How does a binder grip a surface where acidic side chains lie among hydrophobic ones? This site, on a cupin from Alphaproteobacteria, mixes glutamates with isoleucines, histidines, tryptophans and exposed backbone. A binder has to cover nonpolar surface while compensating the polar groups for any water it displaces.

The target sequence is: MSTKLDKKTSDLAAERKIASHKILLENDEMIVTHWVFKPGEQTGWHLHEMDYMPIQLSEGKLMFEFPDGSTNEIDYVPRTASIIKAPLEHNAINTSNMDVIALEIEFKK

The starting binder is a 124-residue nanobody: QVQLVESGGGLVQAGGSLRLSCAASRRIFDTYDMAWFRQAPGKEREFVAKIRRIDGATTYGDSVKGRFTISRDKGKNTVYLQMDSLKPEDTAVYYCAASRKYSRDNREEYYDYWGQGTQVTVSS

Structure prediction before any mutation:
């Protein structure tokens, strides 16, 4: 069960398109990136090496997948911000039927 | 300002060696994980190698594993690609690339900055 689920999750990630993103600002202190996830698009599995602040700009949903096989689905509410500490490895997928839009502020040391 | 600059490309005989360099700005080198990609005429860009900034962990494409070595020199803000046992199939433009996140797979879409590329030609 666990192995089959892990393989299916990995197969799905390999097939999903990567969400569009663009760096809006970068200086010695931070990197600000704008993300647009079309329905079904993902970040891909990645390790955050810097603490960061996601800021939700749209409605919709992102499902987060974690290395232990757990998931967490977040309903997007515009103008919601949080702080997330590195390191963190995950994948984020737009599981809604609308575009999901976020800012990502990464803090340099 | 120029962020990534490749050098060291050229013409080399099959079986030979070549070392590519990617000079990065200090801002990029201190914050980003570095990678090499290559593109042969008429083909899609192909992952070659990457190195993780925080611990030096390396990953290689299957076609170059055991022949190519990626490394970092903190004193020169430079990433190298040592290419040994070169084959005609290695002929391509080689690109340096940078991403601030370390991804499990090697898709080019993860990379935010790209160099202009350096030509490597391996003759029979």
């Amino acid at each position: 069960m666990s192995t089959k689920l892990d393989k299916k999750t990995s197969d799905l990630a390999a097939e999903r398109k990567i969400a569009s993103h663009k760096i809006l600002l970068e200086n010695d202190e931070m990197i600000v990136t704008h993300w647009v996830f079309k329905p079904g698009e993902q970040t891909g599995w990645h390790l955050h090496e810097m603490d960061y602040m996601p800021i939700q700009l749209s409605e919709g949903k992102l499902m987060f997948e974690f290395p232990d096989g757990s998931t967490n689905e977040i309903d997007y509410v515009p103008r919601t911000a949080s702080i997330i500490k590195a390191p963190l490895e995950h994948n984020a997928i737009n599981t809604s039927n609308m575009d999901v839009i976020a800012l990502e502020i990464e803090f340099k040391k | 300002q120029v962020q990534l600059v490749e050098s060291g490309g050229g013409l080399v005989q099959a079986g030979g060696s070549l070392r590519l360099s990617c000079a990065a700005s200090r801002r990029i080198f201190d914050t980003y994980d570095m990678a090499w990609f290559r593109q042969a005429p008429g083909k899609e860009r192909e992952f070659v190698a990457k190195i993780r900034r925080i611990d030096g962990a390396t990953t290689y494409g299957d076609s170059v594993k055991g022949r190519f070595t990626i490394s970092r020199d903190k004193g020169k803000n430079t990433v190298y690609l040592q290419m040994d046992s070169l084959k005609p199939e290695d002929t391509a433009v080689y690109y340096c690339a940078a991403s601030r996140k370390y991804s499990r797979d090697n898709r080019e879409e993860y990379y935010d900055y790209w160099g202009q590329g350096t030509q490597v030609t391996v003759s029979s």

All structures and outcomes here come from computed predictions of the interface, not from measurements. Each trial makes replacements in the parent sequence, the best design up to that point. Residues are numbered sequentially along each chain, not by an antibody scheme, and CDR1, CDR2 and CDR3 are the nanobody's binding loops.

## Trial 1

What consequence does Tyr113→Asp have for binding to the target?

Prediction: Binding becomes much weaker. In the parent sequence, Tyr113 of CDR3 rests against target Ile23 and hydrogen-bonds to target Glu26. The variant cannot be placed reliably. Aspartate probably covers the isoleucine poorly and brings a negative charge toward the glutamate. Tyr113 stays.

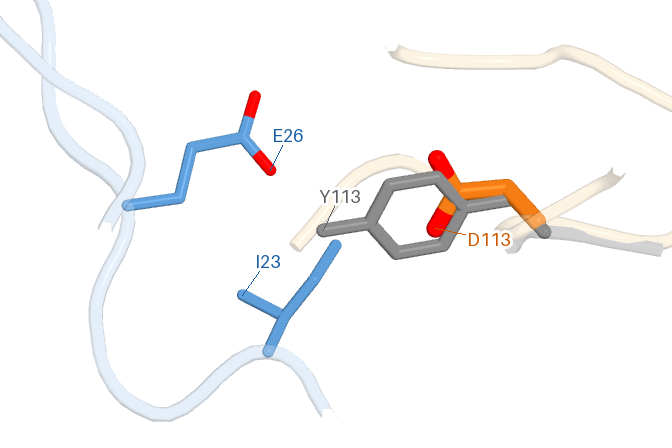
Tyr113→Asp is overlaid on the parent pose near target Ile23 and Glu26, with the old side chain gray, the new one orange and target residues blue. In every panel, a dashed line is a polar contact in that particular model; some don't hold up in repeat predictions, and the text doesn't count them.

## Trial 2

Is Arg52→Leu + Tyr113→Leu something I'd regret ordering, binding-wise?

Prediction: Probably; binding gets worse. Arg52 in CDR2 only grazes target Leu47 and Glu49, whereas Tyr113 engages target Ile23 and Glu26. No dependable pose emerges for the variant. Leucine may be a poor substitute for the ring, but the two effects cannot be separated. Neither replacement is kept.

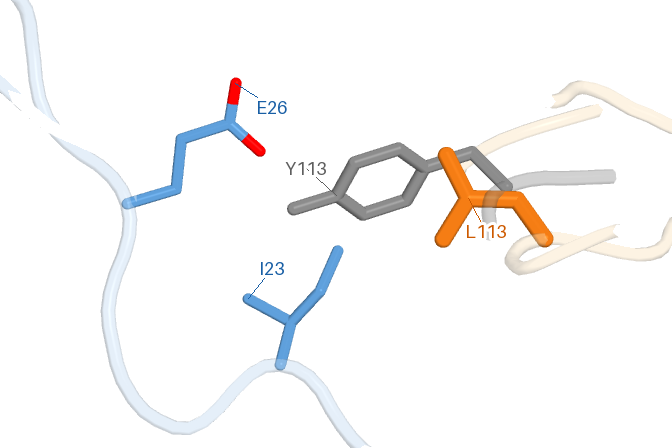
Tyr113→Leu is shown beside target Ile23 and Glu26.

## Trial 3

Does Arg107→Ile + Tyr113→Arg weaken or strengthen binding?

Prediction: It weakens binding greatly. Arg107 in CDR3 hydrogen-bonds to the backbone of target Ala13, Ala14 and Arg16 and lies against target Ile18. An isoleucine side chain cannot make those bonds, and the binder also gives up the Tyr113 ring. Either loss could matter, and the variant's placement is uncertain. The parent sequence stands.

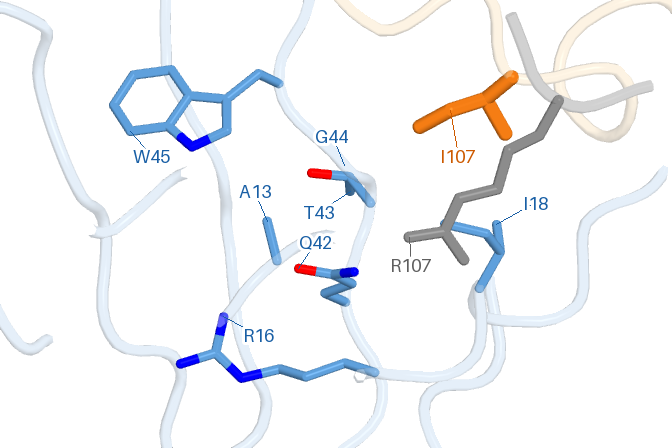
Arg107→Ile appears with target residues including Ala13, Arg16 and Ile18.

## Trial 4

Is Tyr102→Leu expected to increase affinity for the target?

Prediction: No; a large decrease is expected. Tyr102 in CDR3 makes a backbone-to-backbone hydrogen bond with target Leu47. Leucine could in principle do the same, so this contact does not explain the decrease, and the variant has no reliable pose to inspect. Tyrosine is retained.

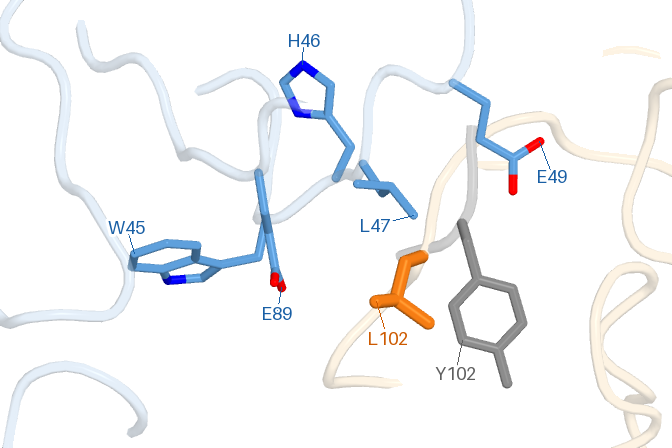
Tyr102→Leu is drawn near target Trp45, His46 and Leu47.

## Trial 5

What does Asp33→Glu do to binding?

Prediction: Very little; binding is about the same. This CDR1 residue sits near target Glu49, and lengthening it leaves the two negative charges close together. Elsewhere, binder Arg27 switches its salt bridge from target Asp28 to Glu26, and binder Arg100 loses some packing. The replacement is not carried forward.

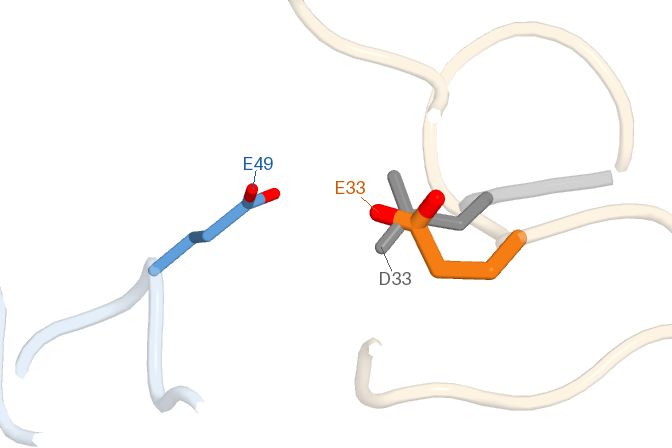
Asp33→Glu is shown beside target Glu49.

## Trial 6

Would I regret ordering Lys101→Ser, as far as binding goes?

Prediction: No, it improves binding greatly. Lys101 in CDR3 lies against target His46 and His48 and forms salt bridges with target Glu104 and Glu106. Serine gives these up and pairs its backbone with that of target Leu47. Binder Tyr102 now rests on target His46, while binder Ser103 gains a backbone hydrogen bond with target Trp45 and a hydrogen bond to target Glu89.

The small polar residue plausibly lets the loop settle along the target's backbone, outweighing the lost salt bridges and some lost packing elsewhere. This variant becomes the parent sequence.

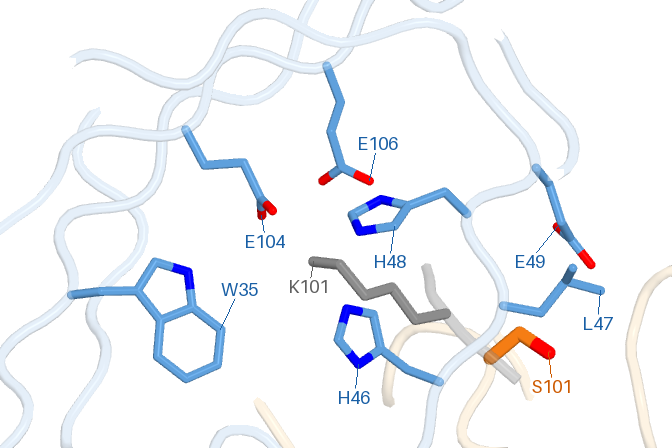
Lys101→Ser appears among target His46, Leu47, His48, Glu104 and Glu106.

## Trial 7

Does Tyr32→Gly + Arg100→Asn weaken or strengthen binding?

Prediction: It weakens binding sharply. Tyr32 in CDR1 touches and hydrogen-bonds to target Glu26, and Arg100 in CDR3 forms salt bridges with target Glu104 and Glu106. Glycine removes the ring and asparagine the charge, so both may contribute. No trustworthy pose is found, and the pair is dropped.

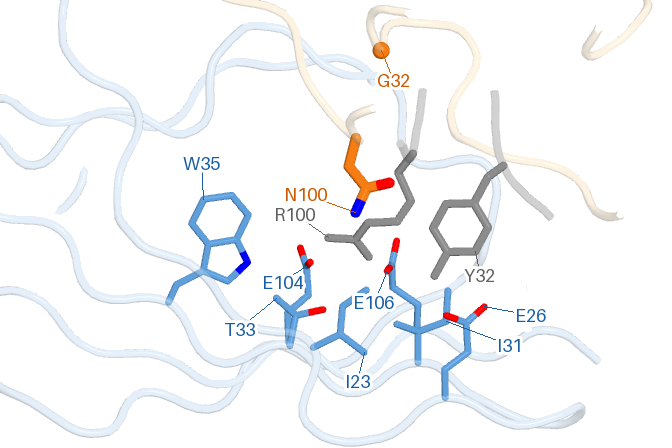
Tyr32→Gly + Arg100→Asn is shown with target Glu26, Ile31, Glu104 and Glu106.

## Trial 8

Is Arg100→Phe + Ser101→Phe expected to raise affinity?

Prediction: No; a large fall is expected. Binder Phe100 contacts target Ile23, Ile31, Thr33, Met50 and Glu106, and binder Phe101 meets target Trp35 and His46. However, the binder loses the Arg100 salt bridges, the hydrogen bonds of Ser101 and Ser103, and the packing of Tyr102. Added hydrophobic contact apparently cannot repay that cost. Neither replacement is kept.

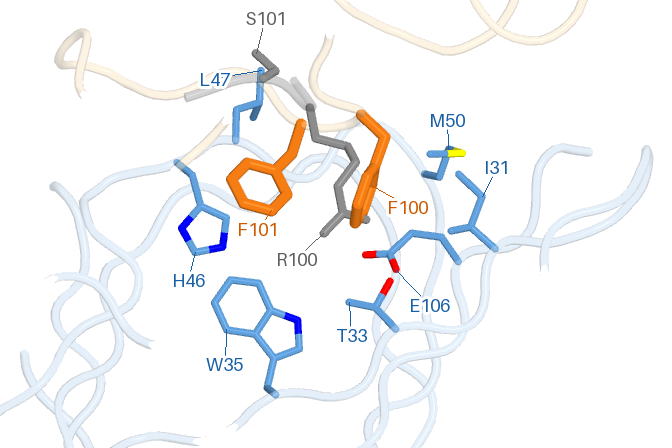
Arg100→Phe + Ser101→Phe is drawn with target Ile31, Trp35, His46, Met50 and Glu106.

## Trial 9

What consequence does Tyr32→Ser + Asp112→Thr have for binding?

Prediction: Binding becomes much weaker. Asp112 in CDR3 hydrogen-bonds to target His21 and touches target Ile23. Threonine may not reproduce that bond, and serine is probably too short to replace binder Tyr32 against target Glu26. The variant has no convincing pose, and neither effect is isolated. The parent sequence is unchanged.

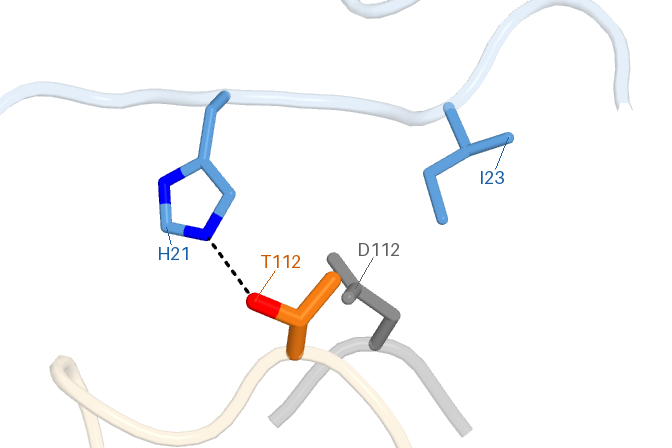
Asp112→Thr appears beside target His21 and Ile23.

## Trial 10

Is Tyr102→Glu an order I'd regret?

Prediction: Probably; binding gets much worse. In this parent sequence, Tyr102 leans on target His46. Glutamate removes the ring and adds negative charge at an already acidic site, either of which could explain why the variant cannot be placed with confidence. Tyr102 stays.

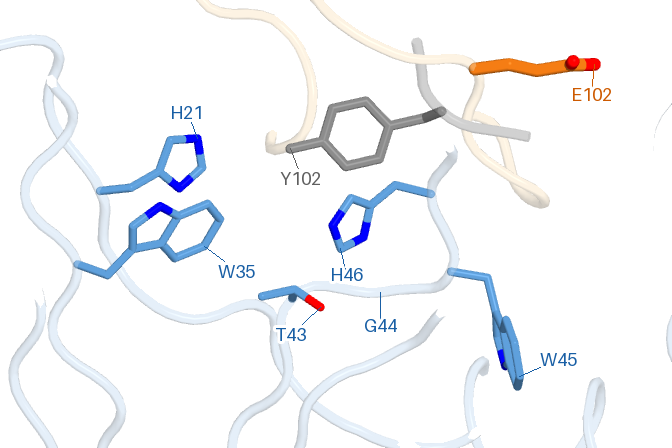
Tyr102→Glu is shown near target His21, Trp35, Trp45 and His46.

## Trial 11

Does Tyr32→Phe + Ile54→Ala weaken or strengthen binding?

Prediction: It strengthens binding. Without its hydroxyl, binder residue 32 loses the hydrogen bond to target Glu26, but its ring now nestles against target Ile23 and Ile31 as well as Glu26. Position 54 in CDR2 only brushes target Glu49, before and after. Binder Arg27 gains a salt bridge to target Glu26 and binder Thr31 a hydrogen bond to target Lys108, while binder Tyr113 loses its bond to Glu26.

Better seating of the ring is a plausible cause, though neither replacement is tested alone. Both enter the parent sequence.

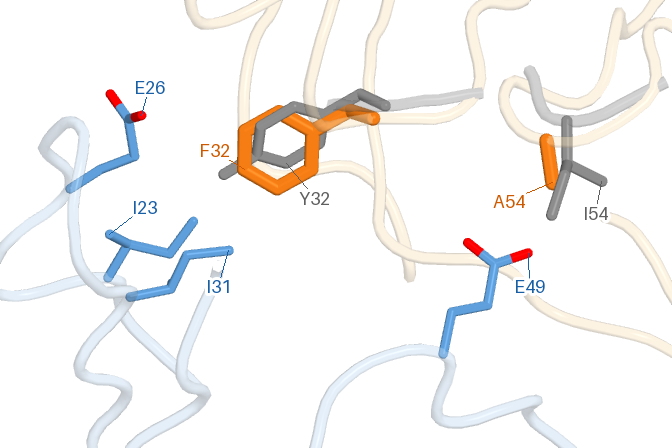
Tyr32→Phe + Ile54→Ala is drawn with target Ile23, Glu26, Ile31 and Glu49.

## Trial 12

Is Arg26→Gln + Tyr102→Trp expected to increase affinity?

Prediction: No; a large decrease is expected. Arg26 in CDR1 forms a salt bridge with target Asp28, whereas glutamine finds no lasting partner. Binder Trp102 bonds to the backbone of target Leu47 instead of resting on target His46, and binder Ser101 and Ser103 lose their backbone bonds. The larger ring may displace the loop, though the lost salt bridge could also count. Both replacements are discarded.

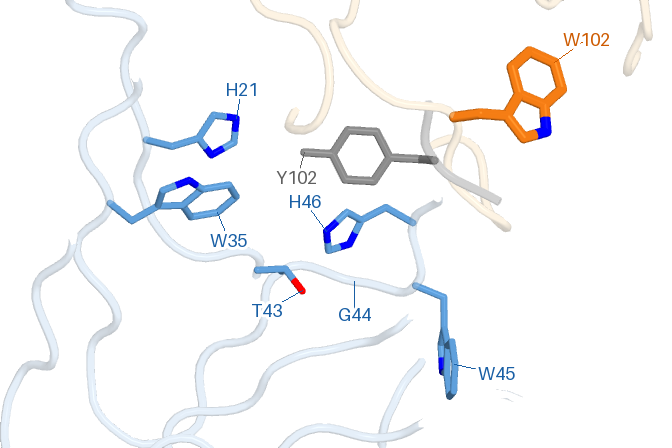
Tyr102→Trp appears near target His21, Trp35, Trp45 and His46.

## Trial 13

How does Phe32→Met affect binding?

Prediction: Binding becomes much weaker. Binder Phe32 covers target Ile23, Glu26 and Ile31, but methionine holds no consistent contact. The binder shifts, and its Arg27 and Thr31 lose contacts too. Hydrophobicity alone seems insufficient here; a flat, rigid ring may be what steadies CDR1. Phe32 is retained.

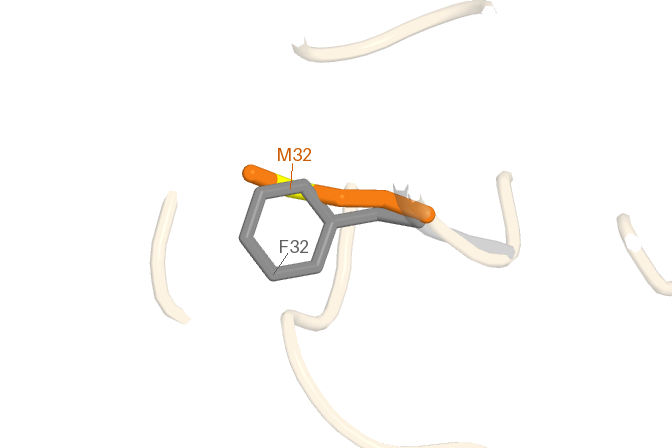
Phe32→Met is shown with the parent binder overlaid on the variant's pose.

## Trial 14

Would I regret ordering Phe32→Tyr + Arg100→His?

Prediction: Probably; binding gets far worse. Binder Tyr32 regains its hydrogen bond to target Glu26 but leaves target Ile23. Binder His100 touches target Ile23 and Ile31 and hydrogen-bonds to Glu106, replacing arginine's bond to target Thr33 and its salt bridges to Glu104 and Glu106. Shorter and mostly neutral, histidine likely suits this acidic pair poorly, although the tyrosine may share responsibility. Neither is adopted.

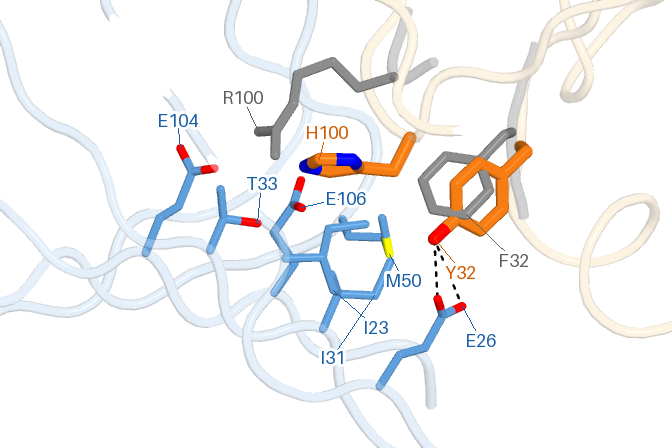
Phe32→Tyr + Arg100→His is drawn with target Ile23, Glu26, Ile31, Glu104 and Glu106.

## Trial 15

Does Ser101→Ala weaken or strengthen binding?

Prediction: It weakens binding. Alanine takes over from binder Tyr102 against target His46, and the backbone bond to target Leu47 passes from binder residue 101 to 102. Binder Ser103 loses its bonds to target Trp45 and Glu89. This resembles the starting arrangement, suggesting that small size is not enough and that serine's hydroxyl helps shape the loop. Ser101 stays.

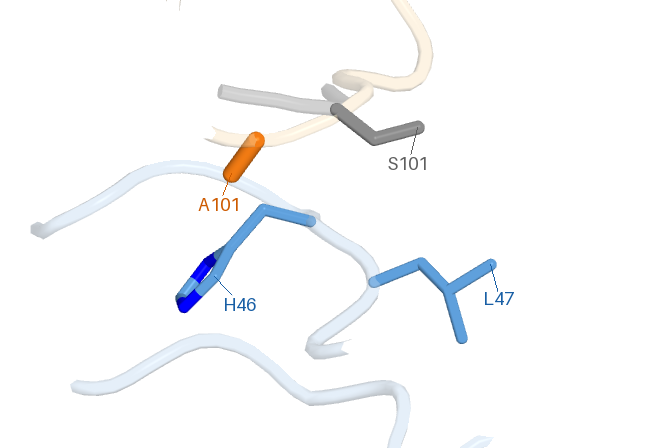
Ser101→Ala appears beside target His46 and Leu47.

## Trial 16

Is Thr31→Ile + Tyr102→Gly expected to raise affinity?

Prediction: No; a steep drop is expected. In CDR1, isoleucine keeps threonine's packing against target Ile31 and Lys108 but loses the hydrogen bond to that lysine. Binder Gly102 scarcely reaches target His46 or Leu47, and the backbone bond with target Trp45 moves from binder Ser103 to Arg104. Glycine may loosen CDR3, but its share is not isolated. The parent sequence stands.

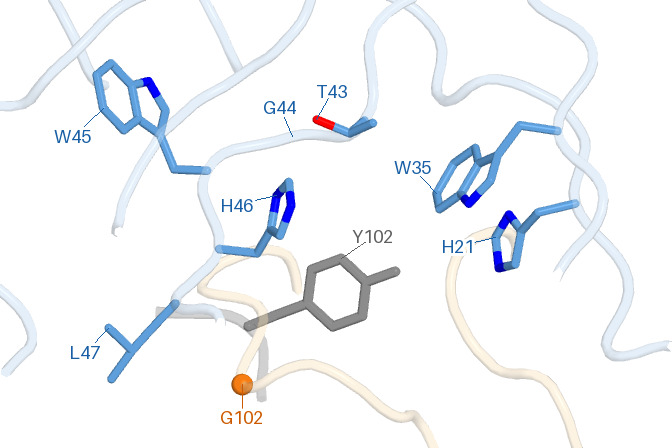
Tyr102→Gly is shown near target Trp35, Trp45, His46 and Leu47.

## Trial 17

What consequence does Arg26→Ile + Tyr110→Thr have for binding?

Prediction: Binding becomes much weaker. Binder residue 26 loses its salt bridge with target Asp28 and merely skims target Glu26. In CDR3, Tyr110 spans target Ile18 and Gly44, whereas threonine reaches only Ile18. The pose moves and binder Arg27 loses its hold on target Glu26 and Asn27, perhaps because two loops lose support together. Neither replacement is kept.

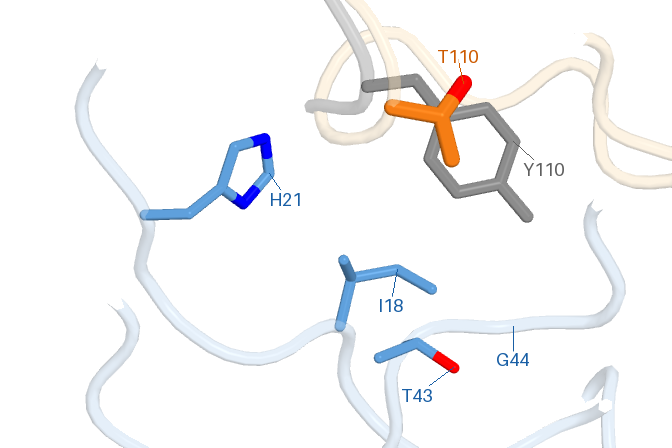
Tyr110→Thr is drawn with target Ile18, His21, Thr43 and Gly44.

## Trial 18

Is Thr31→Lys + Glu109→Pro something I'd regret ordering?

Prediction: Probably; binding gets much worse. Binder Lys31 still touches target Lys108, but lacks threonine's hydrogen bond to it and its contact with target Ile31. Pro109 in CDR3 keeps contact with target Ile18 and adds a backbone hydrogen bond to target His21, yet binder residues 101 to 103 lose contacts with target Trp45, His46 and Leu47. Repulsion between the lysines or a constraint from proline could be responsible. The pair is dropped.

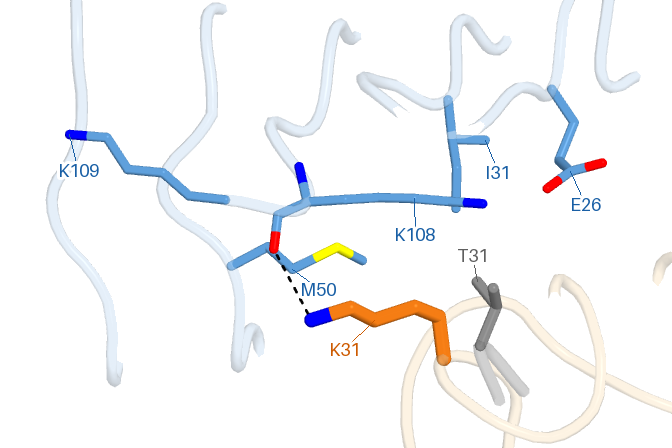
Thr31→Lys appears near target Glu26, Ile31, Met50 and Lys108.

## Trial 19

Does Arg104→Trp weaken or strengthen binding?

Prediction: It weakens binding. Arg104 in CDR3 lies against target Trp45 and forms a salt bridge with target Glu89. Tryptophan keeps the Trp45 contact and reaches target Leu5, but the extra packing apparently does not make up for the lost charge pair. Arg104 stays.

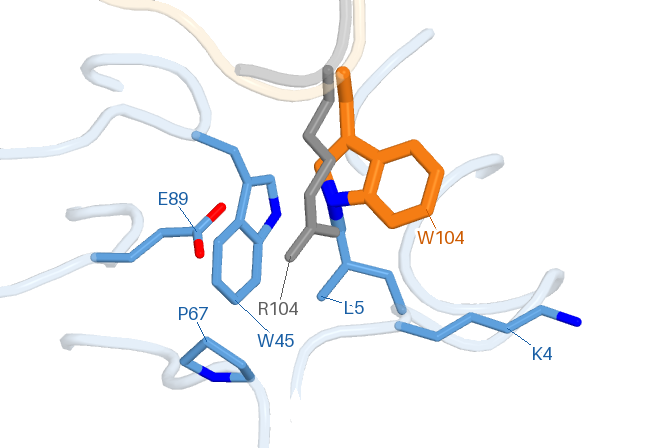
Arg104→Trp is shown with target Leu5, Trp45 and Glu89.

## The resulting design

The best design overall carries Tyr32→Phe + Ile54→Ala + Lys101→Ser. Its interface is modelled with confidence, and it is predicted to bind far better than the starting nanobody.

Its sequence is: QVQLVESGGGLVQAGGSLRLSCAASRRIFDTFDMAWFRQAPGKEREFVAKIRRADGATTYGDSVKGRFTISRDKGKNTVYLQMDSLKPEDTAVYYCAASRSYSRDNREEYYDYWGQGTQVTVSS

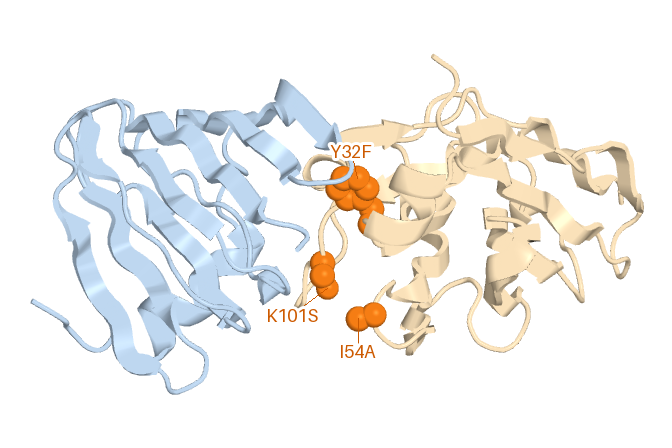
The final complex shows the target in pale blue and the binder in pale orange, with side chains that differ from the start as orange spheres.

## What does this target want from a binder?

The predictions favor a CDR3 that follows the target's backbone from Trp45 to Leu47. In the binder, that means serine at 101 rather than lysine or alanine, tyrosine at 102 against target His46, and Ser103 placed to hydrogen-bond. Arginines flank this stretch, with Arg100 meeting target Glu104 and Glu106, and Arg104 meeting target Glu89.

They also favor aromatic rings beside target Ile23: phenylalanine at binder position 32 and tyrosine at 113. Binder Arg26, Thr31, Arg107, Tyr110 and Asp112 supply surrounding salt bridges, hydrogen bonds and packing. These look worth keeping, although the evidence for them, as for Arg100, comes from paired replacements.

The predictions argue against trading the arginines' salt bridges for hydrophobic bulk, removing the ring at 32, putting acids at 102 or 113, or pulling residues 101 to 103 out of their backbone pairing.